The target is a heavy metal-binding domain-containing protein from Methanomassiliicoccales, a group of archaea; the chain shown may be one domain of it. Its sequence is: MIVTTTKEVPGRNYMIIGIAKGTGGGEERKKSVSEYCDEAISDLEDCARQMYADAVVAVSFSVTETGGEKHRRCQVLAYGTAVSFLDR

The binder is a minibinder of 94 residues, built from helices. The starting design is: SSAGARELGRQLERVARSKDPERAARRVADVLAGLKHDPELGQVGQFFEAKRDQPKALVYLIKQFAKSPSFLRRLSRALEENPEIGRRFEEAVQ

Folding the sequences together gives this model.
């Protein structure tokens, strides 16, 4: 499945079918932000598969840190536009 | 109309809840593919034409459309403006 930050997949006609979302997160001492982003993308791909999407475009991340020094946590939301290709 | 759109929502929901939702969705898709030249629903018509052999995708999208007041209003308008498609739609959702 194509998952991209670009607004579209060049050369493909498509219909927007909805928003695909995924989350990742946990203690900052356990994983990097990049690793939590990978979790969020994996979850987003599962969401898009359940929608029968052909691709997810315009993908963005939102990263939030919470908690004090001792228990600092990272939360990641990945979201994008799920699309279905219209060419046979 | 608001009443026509609500009836369409109930009809699409029944398609998704039928005993054989994939077969029912294919019947509906065959009719709605006729809207591929409609100024507002052309992409929806193209989707139903392109995905006719992917019935799970058809069922999913019909479920989402049944929940969308804006889609249902556009569908109601399109079926009123295209009476033959509207008649075939009524037959397909039986």
């Amino acid at each position: 499945m194509i998952v991209t930050t670009t607004k579209e997949v060049p050369g493909r006609n498509y219909m927007i079918i909805g928003i695909a979302k995924g989350t990742g997160g946990g203690e900052e001492r356990k994983k990097s932000v990049s690793e939590y982003c990978d979790e969020a993308i994996s979850d987003l791909e599962d969401c898009a598969r359940q929608m029968y999407a052909d691709a997810v475009v315009a993908v963005s991340f939102s990263v939030t840190e919470t908690g004090g020094e001792k228990h600092r946590r990272c939360q990641v939301l990945a979201y994008g536009t799920a699309v279905s290709f219209l060419d046979r | 109309s608001s009443a026509g759109a609500r009836e369409l929502g109930r009809q699409l929901e029944r398609v998704a809840r039928s005993k054989d939702p994939e077969r029912a969705a294919r019947r509906v898709a065959d009719v709605l593919a006729g809207l591929k030249h409609d100024p507002e629903l052309g992409q929806v018509g193209q989707f139903f034409e392109a995905k006719r052999d992917q019935p799970k995708a058809l069922v999913y999208l019909i479920k989402q459309f049944a929940k969308s007041p804006s889609f249902l209003r556009r569908l109601s308008r399109a079926l009123e403006e295209n009476p033959e498609i509207g008649r075939r739609f009524e037959e397909a959702v039986q």

The site on the target combines a greasy surface with a few charges. Met15 and Ile17 lie on a strand, Met51 and Tyr52 sit at and just after the end of a helix, and Leu86 follows the strand that carries Ser84. Asp54 adds a negative charge and Arg88 a positive one. The binder meets this surface with its third and fourth helices, joined by a short loop. Structures and outcomes alike are computed, not measured: each verdict reflects how well a structure prediction model rates the variant's interface. Every round edits the working design, meaning the best one so far.

Round one takes two edits together: Gln43Lys in the binder's third helix and Arg52Tyr in the loop after it. What does the pair do?

Prediction: the pair is predicted to be helpful, and both edits are carried forward. Lys43 keeps the contacts Gln43 had, a hydrogen bond to the backbone of the target's Tyr14 and packing against Met15 and Leu86. Arg52 had sat near the target's Arg88, like charge beside like charge, while Tyr52 of the binder makes no steady contact. Relief of that repulsion may contribute, but the round cannot separate the two edits.

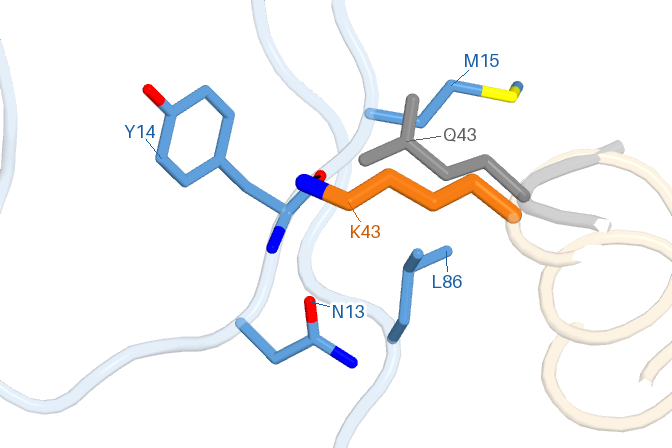
Gln43Lys near the target's Asn13, Tyr14, Met15 and Leu86, with the old side chain in gray, the new one in orange and the target's residues in blue. Each close-up shows one of several predicted models, with close polar atoms joined by dashes; the text counts only contacts that most of the models share.

Round two makes one edit in the fourth helix, Tyr60Trp. Does a larger aromatic ring suit this spot?

Prediction: the edit is predicted to bind more tightly and joins the working design. Tyr60 packed against the target's Met51 and Tyr52; Trp60 keeps both and adds Ile17, while the binder's Leu61 lets go of Met15. The likely gain is the broader aromatic surface, which covers more of a greasy patch.

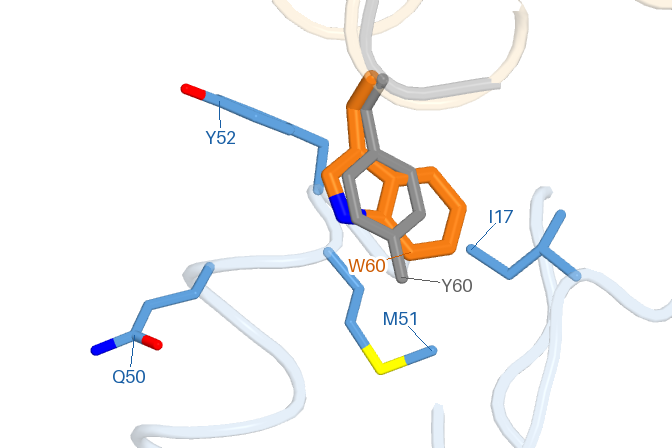
Tyr60Trp beside the target's Ile17, Gln50, Met51 and Tyr52.

Round three changes two neighbors early in the fourth helix, Lys56Ile and Ala57Phe. What follows from making both greasier?

Prediction: predicted affinity falls sharply, and the working design stays as it was. Lys56 and Ala57 both rest against the target's Tyr52, but with Ile56 and Phe57 the model no longer settles on a trustworthy placement. Phe is far bulkier than Ala and may crowd the helix, though the loss belongs to the pair.

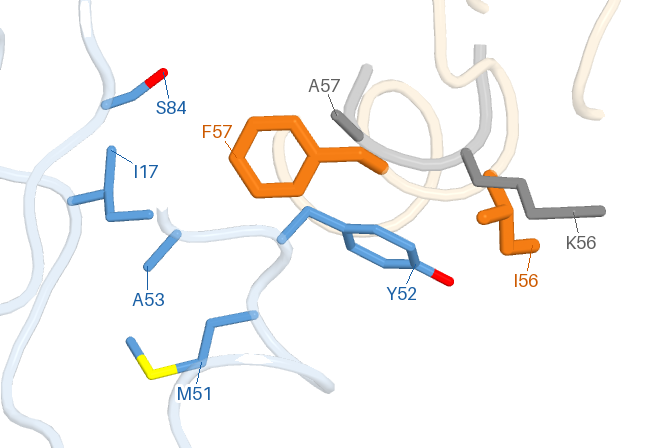
Lys56Ile and Ala57Phe, laid onto the earlier design's pose, with the target's Ile17, Met51, Tyr52, Ala53 and Ser84.

Round four returns to the fourth helix with Trp60Met. Can a flexible, greasy chain stand in for the ring?

Prediction: the edit is predicted to be very harmful, so Trp60 remains. Trp60 covers the target's Ile17, Met51 and Tyr52, whereas Met60 leaves the model without a reliable pose. Met is greasy but lacks a flat aromatic face, which is probably what this position misses.

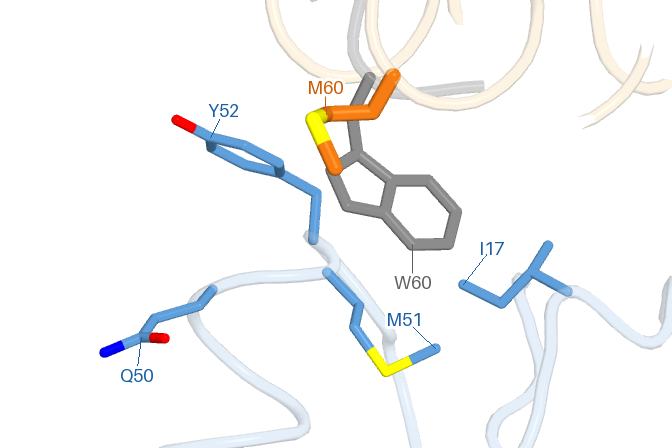
Trp60Met beside the target's Ile17, Gln50, Met51 and Tyr52.

Round five moves one residue along, to Leu61Gln. What happens when a greasy side chain turns polar?

Prediction: predicted binding is stronger, and Gln61 enters the working design. Leu61 touched only the target's Ile17; Gln61 packs against both Met15 and Ile17. Nearby, the binder's Phe65 gains contact with Met15 as Lys43 gives it up. Gln's longer chain may help it reach both residues despite its polar end.

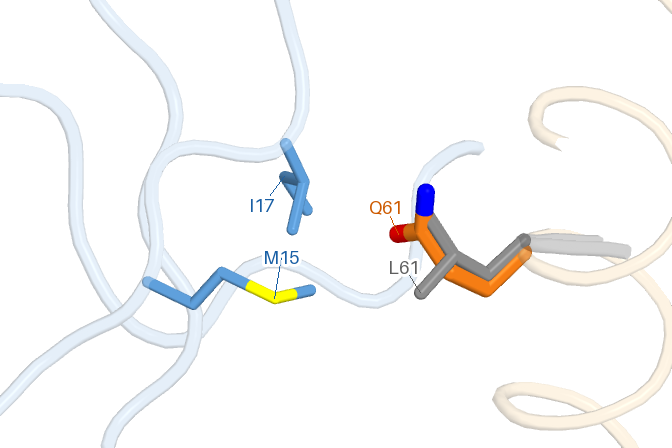
Leu61Gln with the target's Met15 and Ile17.

Round six pairs two edits in the third helix, Val44His and Phe47Asp. How does the site receive them?

Prediction: the pair is predicted to bind much more weakly, and neither edit is kept. Val44 had only slight contact with the target's Met15, but Phe47 packed against Met15, Ser84 and Leu86. Neither new side chain gets a dependable position. Trading a large aromatic ring for a small negative charge likely suits this mostly greasy pocket poorly, though His44 may share the blame.

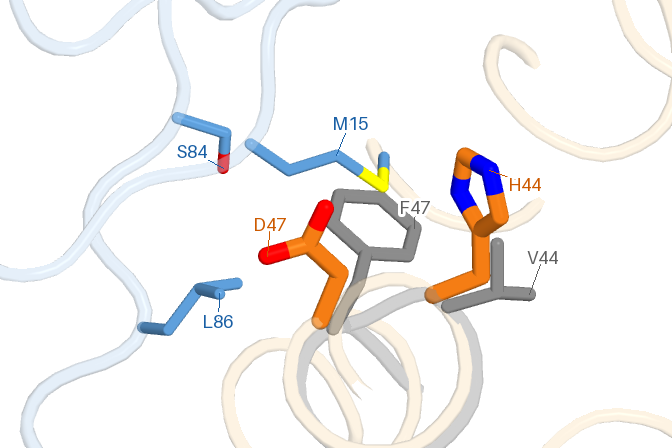
Val44His and Phe47Asp, laid onto the earlier design's pose, near the target's Met15, Ser84 and Leu86.

Round seven tests Lys43Trp in the third helix. Could a big ring do more here than a charged chain?

Prediction: predicted affinity is much lower, and Lys43 stays. Lys43 bonds to the backbone of the target's Tyr14 and packs on Leu86; Trp43 drops both and packs on Met15 instead. The damage spreads, as the binder's Gln46 loses its hydrogen bond to Asn13, Lys51 its bond to the backbone of Phe85, and Gln61 its contact with Ile17. Trp's bulk may be disturbing its neighbors.

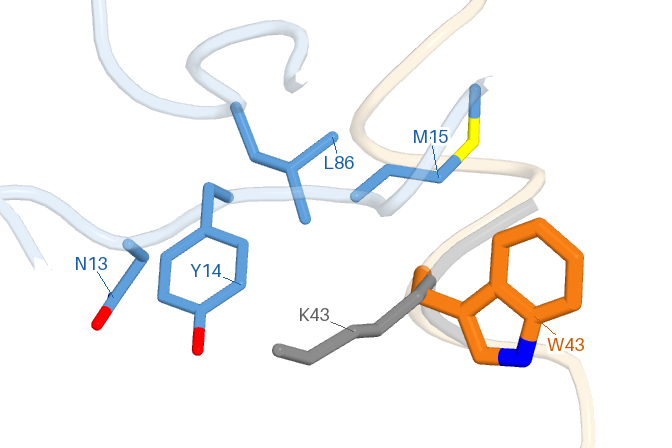
Lys43Trp with the target's Asn13, Tyr14, Met15 and Leu86.

Round eight joins Ala57Met and Gln61Val in the fourth helix. Do two greasy replacements help?

Prediction: the pair is predicted to be severely harmful, and the working design is unchanged. Met57 still packs against the target's Tyr52, as Ala57 did. Val61, however, holds no steady contact, where Gln61 had touched Met15 and Ile17. Val is shorter than Gln and may not reach, but Met57 cannot be cleared.

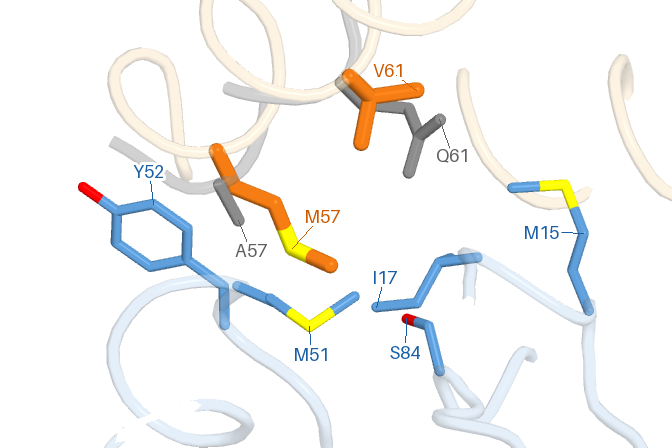
Ala57Met and Gln61Val near the target's Met15, Ile17, Met51, Tyr52 and Ser84.

Round nine combines Phe47Met in the third helix with Phe65His in the fourth. Can the interface spare two Phe rings?

Prediction: predicted binding is far weaker, and both Phe residues remain. Phe47 packs against the target's Met15, Ser84 and Leu86, and Phe65 adds to the cover on Met15. With Met47 and His65 the model loses confidence in the pose. The site probably misses greasy aromatic surface, but the round cannot say which ring matters more.

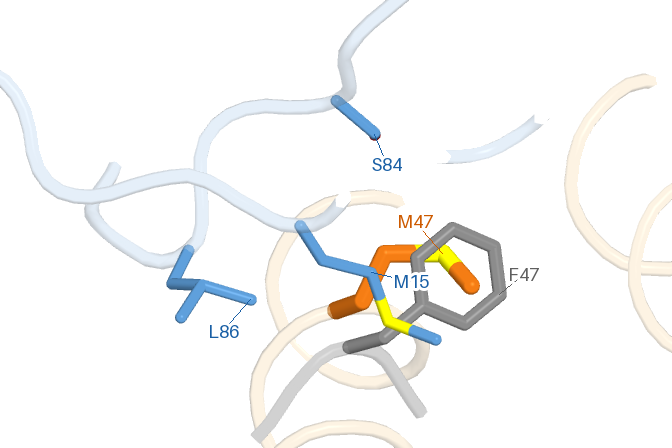
Phe47Met with the target's Met15, Ser84 and Leu86.

Round ten swaps Lys for Arg twice in the third helix, Lys43Arg and Lys51Arg. Is one positive charge as good as another?

Prediction: the pair is predicted to bind much more weakly, so both Lys residues stay. Arg43 keeps its predecessor's contacts and adds a hydrogen bond to the target's Asn13. Arg51 keeps the salt bridge with Asp54 and bonds to Ser84 and the backbone of Tyr52, though no longer to that of Phe85. Meanwhile the binder's Phe47 and Ala50 both lose Leu86. Arg's greater size may cost that packing; the added polar contacts do not make up for it.

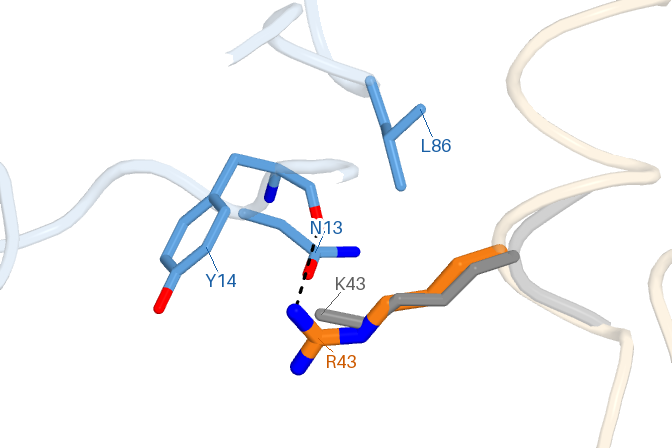
Lys43Arg with the target's Asn13, Tyr14 and Leu86.

Round eleven places one aromatic residue in each helix, Lys43Phe and Lys56Tyr. Can rings replace these charged chains?

Prediction: predicted affinity drops steeply, and neither edit is adopted. Lys43 had held the backbone of the target's Tyr14 and packed on Leu86, while Lys56 lay against Tyr52. Neither ring is placed with any confidence. Both edits remove a positive charge, which may matter, but their effects cannot be told apart.

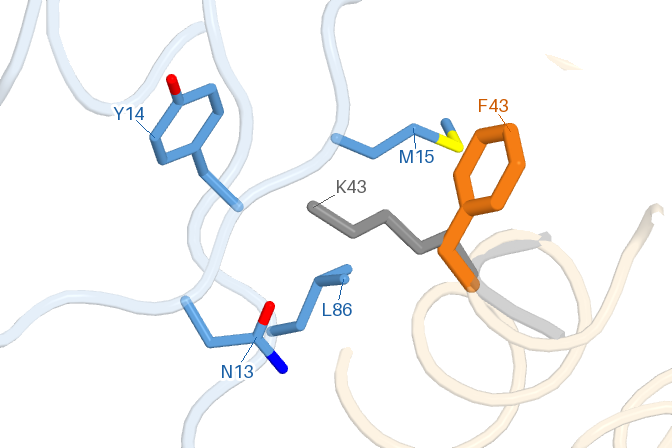
Lys43Phe, laid onto the earlier design's pose, with the target's Asn13, Tyr14, Met15 and Leu86.

Round twelve makes a single edit near the end of the third helix, Lys51Gln. What if the chain stays polar but loses its charge?

Prediction: the edit is predicted to be strongly harmful, and Lys51 is retained. Lys51 forms a salt bridge with the target's Asp54 and a hydrogen bond to the backbone of Phe85. Gln51 has neither, bonding to Ser84 and packing against Arg88 instead, and the binder's Phe47 loses Leu86. A neutral side chain cannot answer Asp54's charge, which is a likely part of the cost.

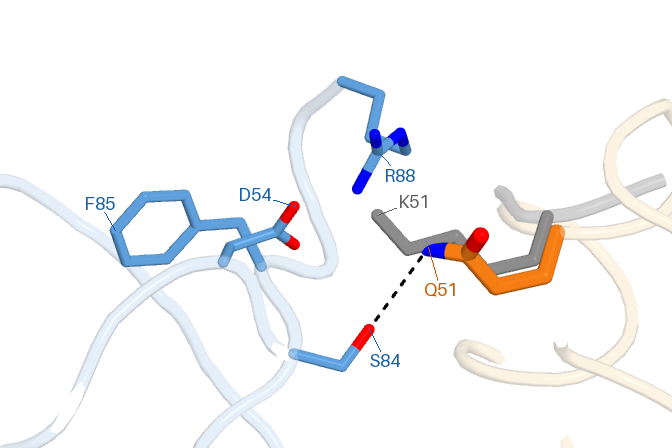
Lys51Gln with the target's Asp54, Ser84, Phe85 and Arg88.

Round thirteen enlarges a small residue in the third helix, Ala50Leu. Does more greasy surface pay off?

Prediction: predicted binding is weaker, and Ala50 stays. Leu50 keeps the contact with the target's Leu86 and adds Arg88. Elsewhere the binder's Phe47 loses Leu86, Lys51 loses its bond to the backbone of Phe85, and Phe65 loses Met15. The larger side chain may push its neighbors out of place.

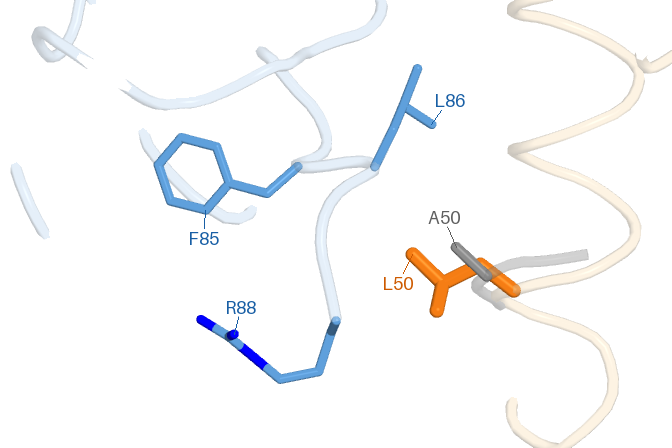
Ala50Leu near the target's Phe85, Leu86 and Arg88.

Round fourteen tries small residues at the start of the fourth helix, Lys56Ala and Ala57Ser. Is a slimmer pair tolerated?

Prediction: the pair is predicted to be harmful, and the working design holds. Both positions still pack against the target's Tyr52, so the listed contacts do not explain the drop. Losing Lys56's charge and length is one possible cause, but Ser57 came with it.

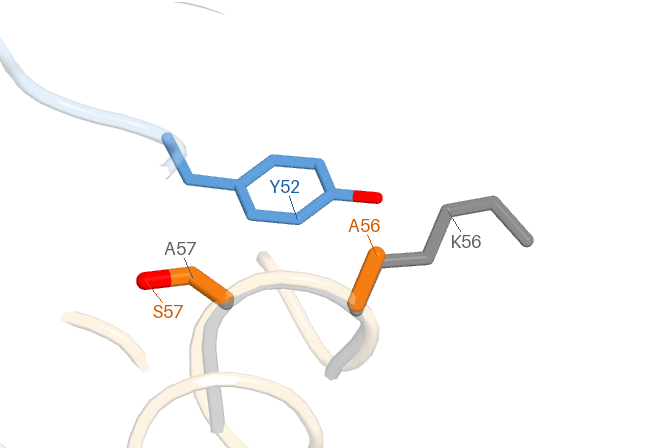
Lys56Ala and Ala57Ser beside the target's Tyr52.

Round fifteen puts a polar chain at the aromatic position of the fourth helix, Trp60Gln. Does it hold on?

Prediction: predicted affinity is lower, and Trp60 is kept. Gln60 still packs against the target's Met51 and Tyr52 but loses Ile17. As with Met60, the aromatic surface is gone. Why Met60 fares worse than Gln60 is not clear from the contacts.

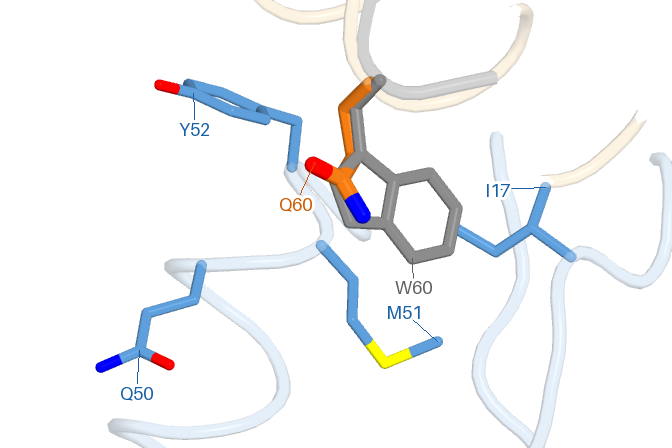
Trp60Gln with the target's Ile17, Gln50, Met51 and Tyr52.

Round sixteen shortens a polar side chain in the third helix, Gln46Ser. How much does its length matter?

Prediction: the edit is predicted to be harmless, with binding about the same, and the working design keeps Gln46. Ser46 still packs against the target's Leu86 but gives up the hydrogen bond to Asn13, and the binder's Phe47 loses Leu86. In exchange, the backbone of the binder's Glu49 now bonds to Arg88, which may balance the losses.

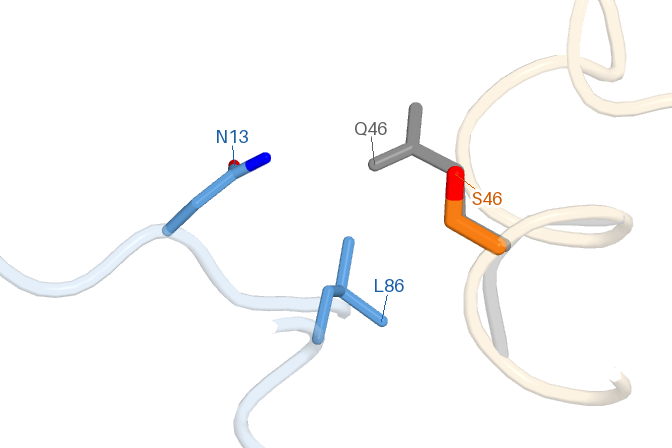
Gln46Ser with the target's Asn13 and Leu86.

Round seventeen edits the fourth helix with Lys56Tyr and Ala57Val. Does this pair suit the target's Tyr52?

Prediction: the pair is predicted to bind far more weakly, and neither edit is taken up. Tyr56 and Val57 both still pack against Tyr52, yet the binder's Gln61 loses Ile17. That one lost contact hardly explains so large a fall; added bulk at position 57 may contribute.

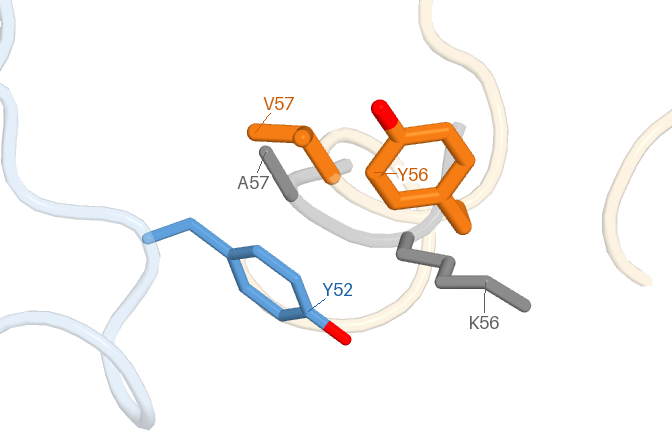
Lys56Tyr and Ala57Val beside the target's Tyr52.

The overall best is therefore the working design from round five, with Lys43, Tyr52, Trp60 and Gln61. Its predicted binding is far stronger than the starting design's, and its modelled interface is confident. Its sequence is: SSAGARELGRQLERVARSKDPERAARRVADVLAGLKHDPELGKVGQFFEAKYDQPKALVWQIKQFAKSPSFLRRLSRALEENPEIGRRFEEAVQ

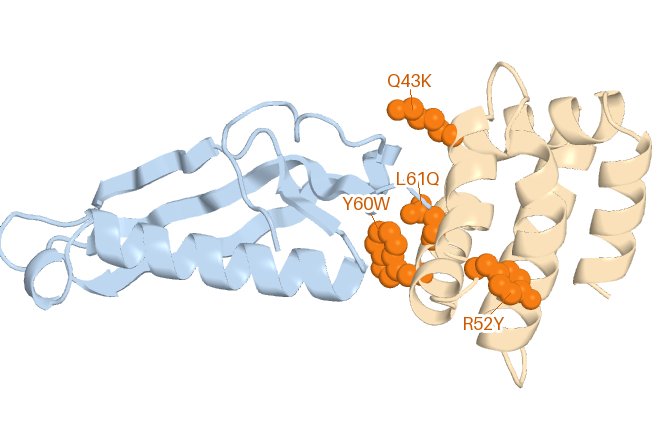
The whole final complex, with the target in pale blue, the binder in pale orange and the side chains that differ from the start as orange spheres.

What does this target want from a binder? The predictions favor a greasy core framed by well-placed positive charges. At position 60, they favor a broad aromatic, Trp above Tyr, to cover the target's Ile17, Met51 and Tyr52; Met and Gln both fall short. Phe47 and Phe65 appear to supply further aromatic cover over Met15, though their replacements were only tried alongside other edits.

Lys is favored at position 51, facing Asp54, since neutral Gln alone costs a great deal. At position 43, Lys holds the backbone of Tyr14 and packs on Leu86, and Trp alone is a poor substitute. Arg looks unpromising at both places, but was tested only at both together, so charge by itself does not seem to be enough.

Small Ala is favored at position 50, where Leu does harm, and probably at 57, where every replacement came with a partner. Lys56 also looks worth keeping, with the same caution. At position 61, Gln improves on Leu by touching both Met15 and Ile17, while position 46 accepts either Gln or Ser.

What to avoid, then, is bulk where the helices sit close to the target, loss of the charge facing Asp54, and loss of aromatic surface over the greasy patch. A new contact is no guarantee of a gain: several edits add one and are still predicted to bind more weakly, often as neighboring contacts disappear.